# A minibinder against a Bacillota phosphoesterase

The target is a phosphoesterase from Bacillota, possibly one domain of it: MSAEIIIASDSHGRSDVLHQLQKAYPEADLFLHCGDLEDSPTKFPGWVFVRGNNDWEPDMPEDRVLKIMNHKIYVCHSHRLPYRDKDKALAVRALENGCDIAIYGHTHVSKIERVNGVLEINPGSLLFPRDGNPPSYARLIFHDDGQTEAEIIFEPDWPFQESREDKKKNRGWNWFW

The starting design is a 72-residue helical minibinder: MPLTSAEVRERLREAMRAYAAEIKRLEDQDEIQAKIEEWWTEEAQRLLEQVGDARLYKEASRFVRAFERIRQ

The two are predicted to dock like this:
Amino acid sequence: MSAEIIIASDSHGRSDVLHQLQKAYPEADLFLHCGDLEDSPTKFPGWVFVRGNNDWEPDMPEDRVLKIMNHKIYVCHSHRLPYRDKDKALAVRALENGCDIAIYGHTHVSKIERVNGVLEINPGSLLFPRDGNPPSYARLIFHDDGQTEAEIIFEPDWPFQESREDKKKNRGWNWFW
Amino acid sequence: MPLTSAEVRERLREAMRAYAAEIKRLEDQDEIQAKIEEWWTEEAQRLLEQVGDARLYKEASRFVRAFERIRQ
């Protein structure tokens, strides 16, 4: 049995994309947001959240451990990890929790890499990447043959279109004044 | 004693049935959405977090998607 996880992060109030992702992936097993939602998580039933450094809701957990198939996934925003060697610190956290996968956010830089045997995924930012790439999210797929696939999906390749009004709101349109 | 995945599944399904019955009596889209949000917040997340089982998350997501038309 295969499984699919849709991973987003650092949306900073660009919250309509979360609903569009649910529409685009009707067969996904889990919708996971790695923090800095800056909106009420109760508006997004079906999404699982961790707290980012800009989130104010008291009930958002700092981290989570999730089980799926034969994998365990550690999830945190990572804002409490050191900036230098964050990848190594995250791998330590994952291994301490018996996890083979770690998913994080905060940096606004999409990344997939293996660190000390842990598959680490940052989906990037849904709003404002800091590395020159477009906004992004990630897909994580566990295949029946035991293969794990992860990919970053950048905004030009998103399976949905924003309305003209949402594009104006989300891109900070230059006013002709 | 912590609940098993089977016990969480049963409680989750009981809550889904109760909320589905309430939602079916509503016609106002904002009220329906509020009821889905209430179910997710008050019932589903607390149950799902006890076991962290992705199959149970998928069941909950299917319930949410069944009423997705409210947002369209």

The binder's second and third helices lie across a patch that includes the target's Pro26 to Leu30, Thr42 to Val48, and Arg64 to Ile68. All structures and binding outcomes here come from computation rather than experiment. Each mutant is made from the best design so far and compared with it, and every mutated residue is the binder's.

## The helices and their connecting loop

The first mutant combines Glu37 to Ile, Ser61 to Thr and Arg65 to Glu. Glu37 rests against target Thr42, Lys43 and Pro45, Ser61 grazes target Gly46, and Arg65 hydrogen-bonds to the backbone of target Pro26. The mutant's predicted hold is looser, and no reliable binding arrangement emerges. A negative charge near the target's acidic Glu27 and Asp29 may be unwelcome, but no mutation is isolated.

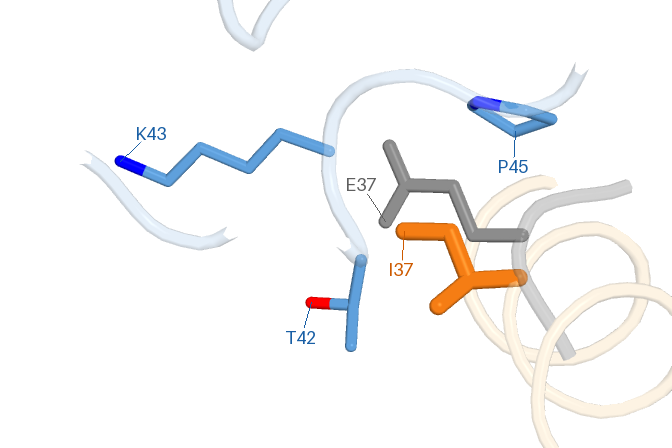
Glu37 to Ile beside target Thr42, Lys43 and Pro45, with the old side chain gray, the new one orange and target residues blue. These views use one predicted model apiece and draw its polar contacts as dashes; the text counts only contacts that most of the models share.

Next, Arg65 to Glu accompanies Glu49 to Thr and Tyr57 to Leu. Glu49 forms a salt bridge with target Arg64, and Tyr57 lies against target Leu30 and Val48. The combination hurts predicted binding and leaves the binder's position uncertain. The lost charge pair, the lost ring or the reversed charge could each contribute.

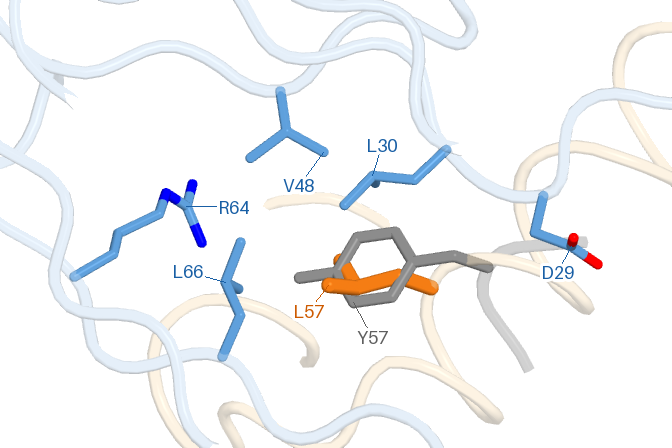
Tyr57 to Leu near target Leu30, Val48 and Leu66.

Tyr57 to His, on its own, changes the ring touching target Leu30 and Val48. It greatly weakens the predicted interaction, with no dependable placement. Histidine is probably too small and polar for this hydrophobic patch.

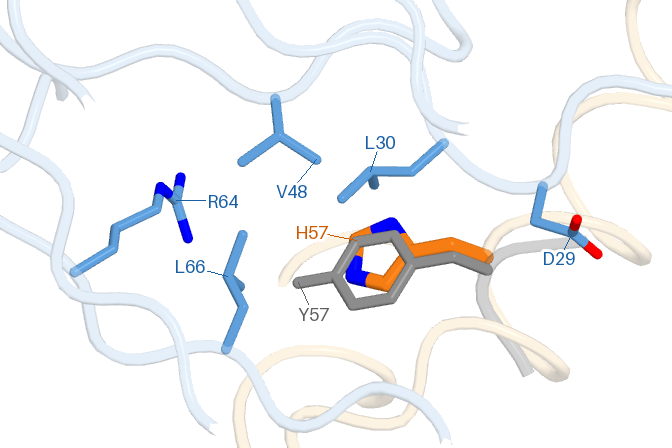
Tyr57 to His near target Leu30, Val48 and Leu66.

Gly52 to Ala, Asp53 to Glu and Ala54 to Met come together. Gly52 and Ala54 hydrogen-bond backbone to backbone with target Lys67, which Asp53 brushes, and Ala54 also touches target Ile68. The result is predicted to be a much weaker binder, and cannot be docked convincingly. A long methionine might crowd the backbone pairing, though it is not tested alone.

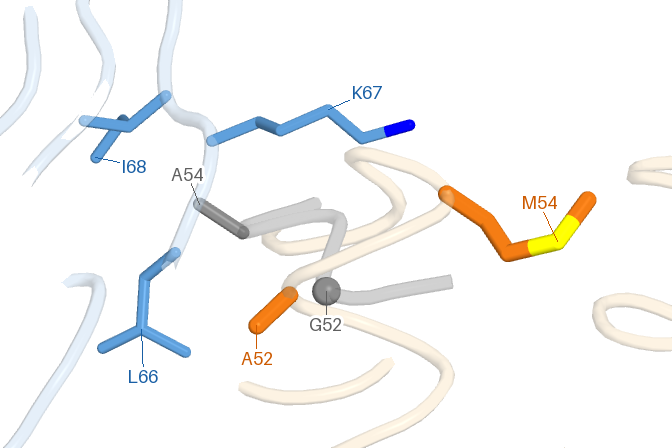
Gly52 to Ala and Ala54 to Met, overlaid on the earlier design's pose, beside target Leu66, Lys67 and Ile68.

## Around the target's Thr42, Asp29 and Lys67

Thr41 to Asn is paired with Arg55 to Ser. Thr41 touches target Thr42, and Arg55 touches target Met1. The predicted hold is firmer, and both mutations are kept. Asn41 adds a hydrogen bond to the Thr42 backbone, while Ser55 makes no lasting contact. The amide's bond is a plausible cause, although removing the arginine may also matter.

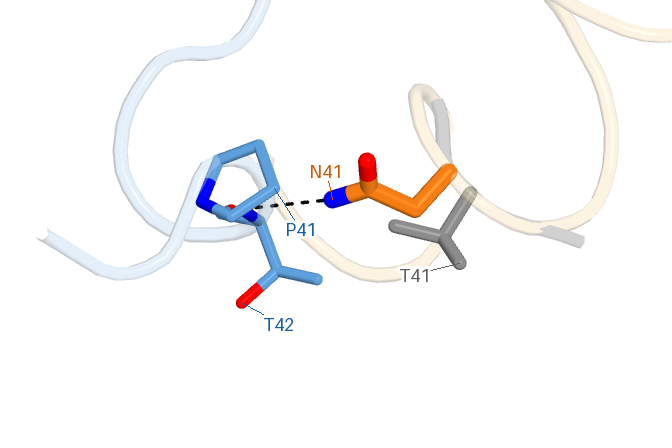
Thr41 to Asn beside target Pro41 and Thr42.

Lys58 to Asn comes with Arg71 to Gln. In the best design so far, Lys58 salt-bridges target Glu27 and touches target Asp29, while Arg71 skims target Asp16 and Lys23. The change hurts modelled binding. Asn58 hydrogen-bonds to Asp29, but the salt bridge is gone and Gln71 has no steady partner. This acidic loop probably prefers a positive charge.

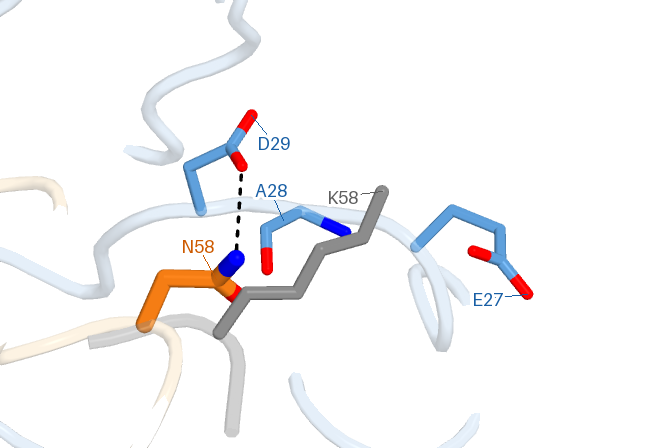
Lys58 to Asn beside target Glu27, Ala28 and Asp29.

Ala54 to Val enlarges a side chain touching target Asp29 and Ile68. It strengthens the predicted interaction and is carried forward. Val54 also reaches target Leu30 and Lys67, and makes the backbone bond to Lys67. A compact, branched side chain seems to fill space that alanine leaves empty.

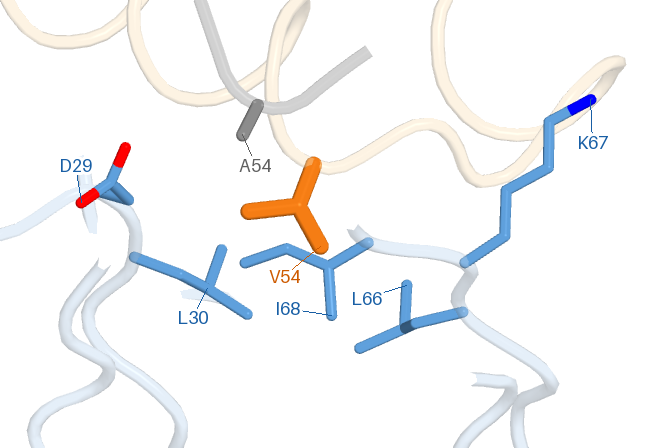
Ala54 to Val among target Asp29, Leu30, Leu66, Lys67 and Ile68.

Val51 to Ser alters a residue that only grazes target Lys67. It leaves a weaker binder in the prediction. Ser51 gains a backbone hydrogen bond to Lys67, while the binder's Tyr57 loses one to target Arg64. These contacts offer no clear explanation.

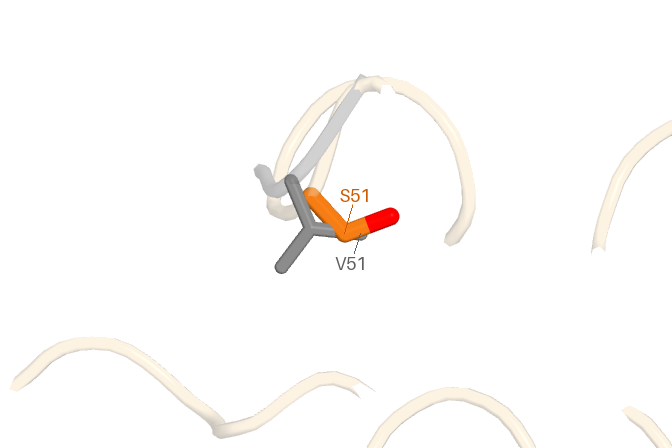
Val51 to Ser, with no target residue close enough to be drawn.

## The target's Pro45 and Pro26 loops

Trp40 to Leu replaces the ring lying on target Pro45 and Gly46. The predicted hold is far looser, and the binder finds no trustworthy position. Proline and glycine offer a shallow surface that a broad aromatic ring can cover, and leucine probably cannot.

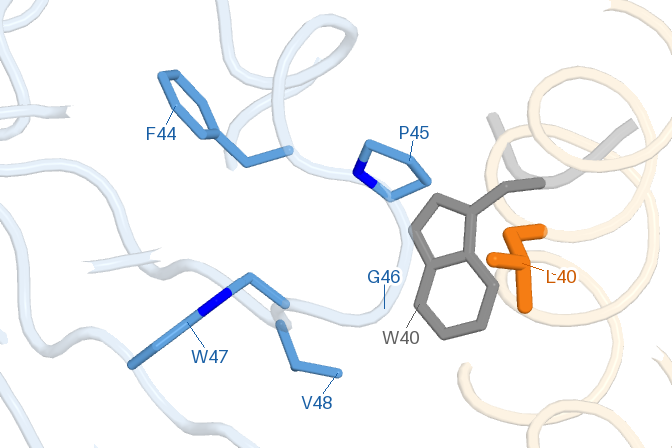
Trp40 to Leu beside the target's Phe44 to Val48 stretch.

Arg65 to Gln changes the side chain that touches target Pro26 and bonds to its backbone. The change is about neutral for predicted binding, and Arg65 stays. Gln65 only brushes target Gln22, Pro26 and Phe31, which suggests that the arginine's hydrogen bond is dispensable.

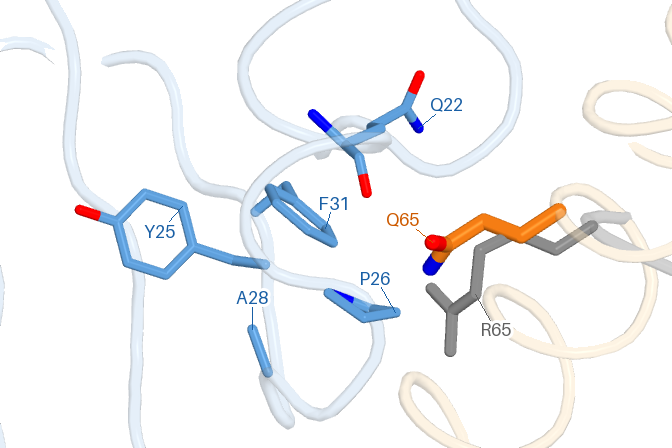
Arg65 to Gln near target Gln22, Pro26 and Phe31.

Glu49 to Asp, Asp53 to Glu and Ser61 to Phe are made together. The old residues respectively salt-bridge target Arg64, touch target Lys67 and graze target Gly46. The set strengthens the predicted interaction and is retained. Both acids keep their partners, while Phe61 settles against target Gln22, Phe31 and Gly46. The ring's added coverage is the likeliest reason, though it is not isolated.

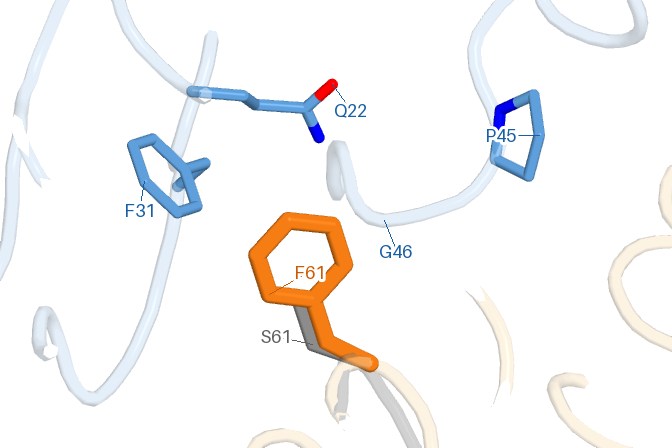
Ser61 to Phe among target Gln22, Phe31, Pro45 and Gly46.

## Beside the target's Arg64

Asp49 to Tyr replaces the acid paired with target Arg64. This leaves a predicted weaker binder. Tyr49 lies against target Pro61 and Arg64, but the salt bridge disappears, as does the contact between binder Tyr57 and target Leu66. Bulk apparently cannot substitute for complementary charge here.

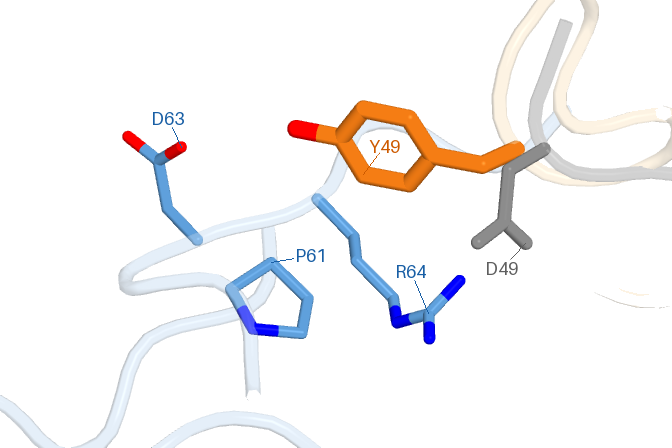
Asp49 to Tyr near target Pro61, Asp63 and Arg64.

Met16 to Tyr is combined with Gln45 to Leu. Met16, in the first helix, has no steady target contact, and Gln45 just reaches target Arg64. The predicted hold is firmer, so both are kept. Neither new side chain consistently touches the target. Binder Val51 gains a backbone bond to target Lys67, and binder Tyr57 loses its bond to Arg64. The contacts do not explain the result, which might reflect packing within the binder.

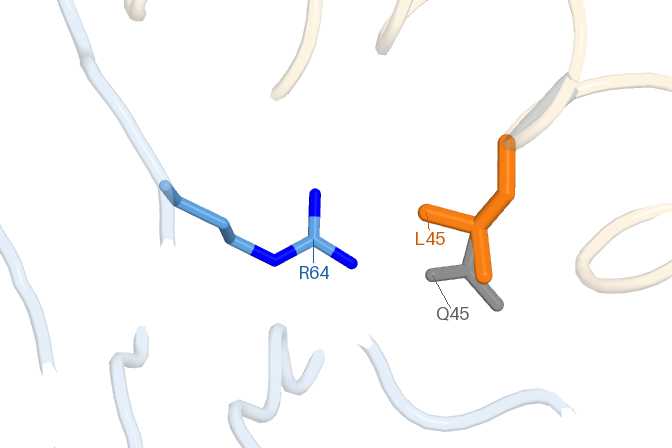
Gln45 to Leu near target Arg64.

## The hydrophobic patch and its borders

Glu37 to Ile now comes with Gly52 to Ala. Glu37 touches target Thr42, Lys43 and Pro45, and Gly52 pairs with the backbone of target Lys67. The pair is roughly neutral for predicted binding and is not adopted. Ile37 touches only Pro45, while Ala52 keeps the backbone bond and adds contact with target Leu66. Both may be tolerated, or their effects may cancel.

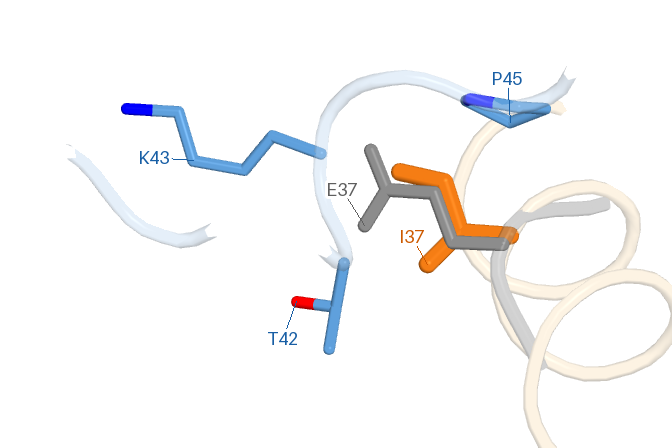
Glu37 to Ile beside target Thr42, Lys43 and Pro45.

Tyr57 to His is tried in the current background, where the tyrosine covers target Leu30, Val48 and Leu66. It weakens the predicted interaction. His57 retains only Leu30, again suggesting that the patch needs a larger ring. The loss is milder than before, perhaps because the rest of the interface now gives more support.

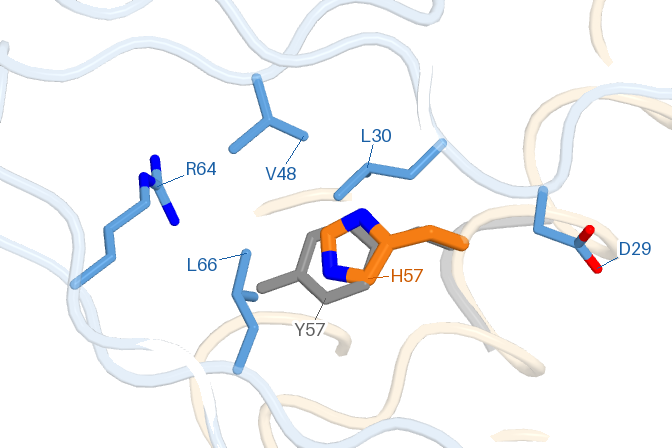
Tyr57 to His near target Leu30, Val48 and Leu66.

Val54 to Ala trims the side chain touching target Asp29, Leu30 and Ile68. The prediction is a weaker binder. Ala54 keeps Ile68 and the backbone bond to target Lys67, but loses Asp29 and Leu30. Valine's advantage therefore seems to lie in filling that space.

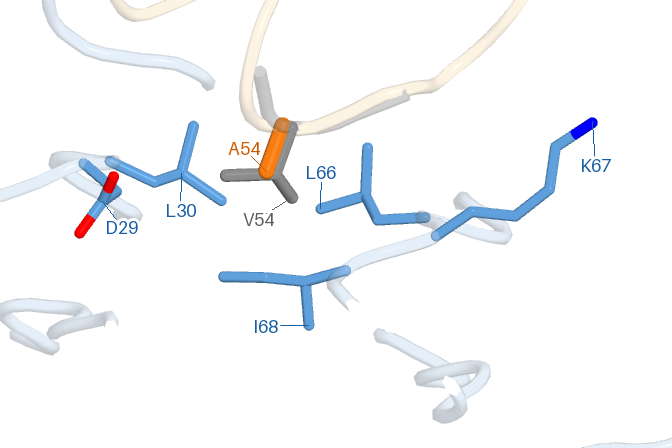
Val54 to Ala among target Asp29, Leu30, Leu66, Lys67 and Ile68.

Glu53 to Asp is paired with Arg71 to Lys. Glu53 rests on target Lys67, and Arg71 has no regular partner. The predicted hold is about the same, and neither mutation is kept. Asp53 only skims Lys67, and Lys71 stays free. Side-chain length seems to matter little at either position when charge is preserved.

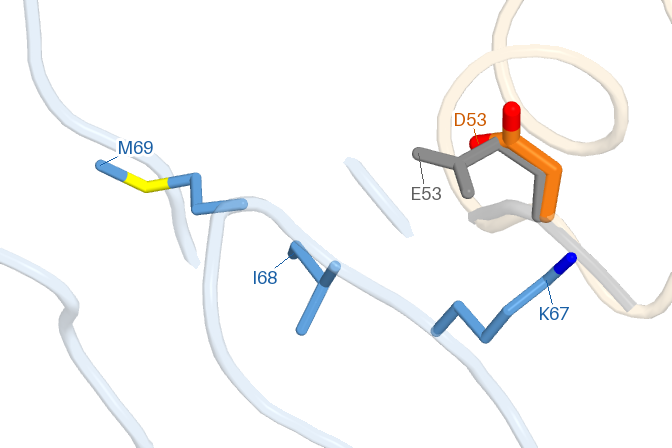
Glu53 to Asp near target Lys67, Ile68 and Met69.

## What the target wants

The best design overall carries Tyr16, Asn41, Leu45, Asp49, Glu53, Val54, Ser55 and Phe61. It has a confidently modelled interface and is predicted to bind far better than the start.

Its sequence is: MPLTSAEVRERLREAYRAYAAEIKRLEDQDEIQAKIEEWWNEEALRLLDQVGEVSLYKEAFRFVRAFERIRQ

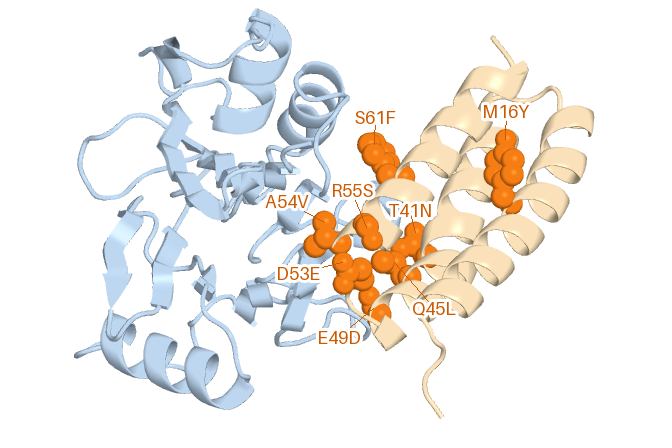
The whole final complex, with the target pale blue, the binder pale orange and side chains that differ from the start as orange spheres.

The predictions favor large aromatic side chains at the binder's core contacts: Trp40 over target Pro45 and Gly46, and Tyr57 over target Leu30, Val48 and Leu66. They favor a compact hydrophobe, Val54, beside the backbone pairing with target Lys67, and an acid at binder position 49 facing target Arg64.

With less certainty, since these were changed in combination, they favor binder Phe61 against target Phe31, Asn41 bonding to the backbone of target Thr42, and a positive Lys58 beside target Glu27 and Asp29. Binder positions 53 and 71 appear to accept like-charged swaps, and position 65 accepts glutamine.

The changes to avoid, on these predictions, are shrinking Trp40, Tyr57 or Val54, trading the acid at 49 for bulk, and putting serine at 51. Methionine at 54 and glutamate at 65 are suspect, but neither is tested alone.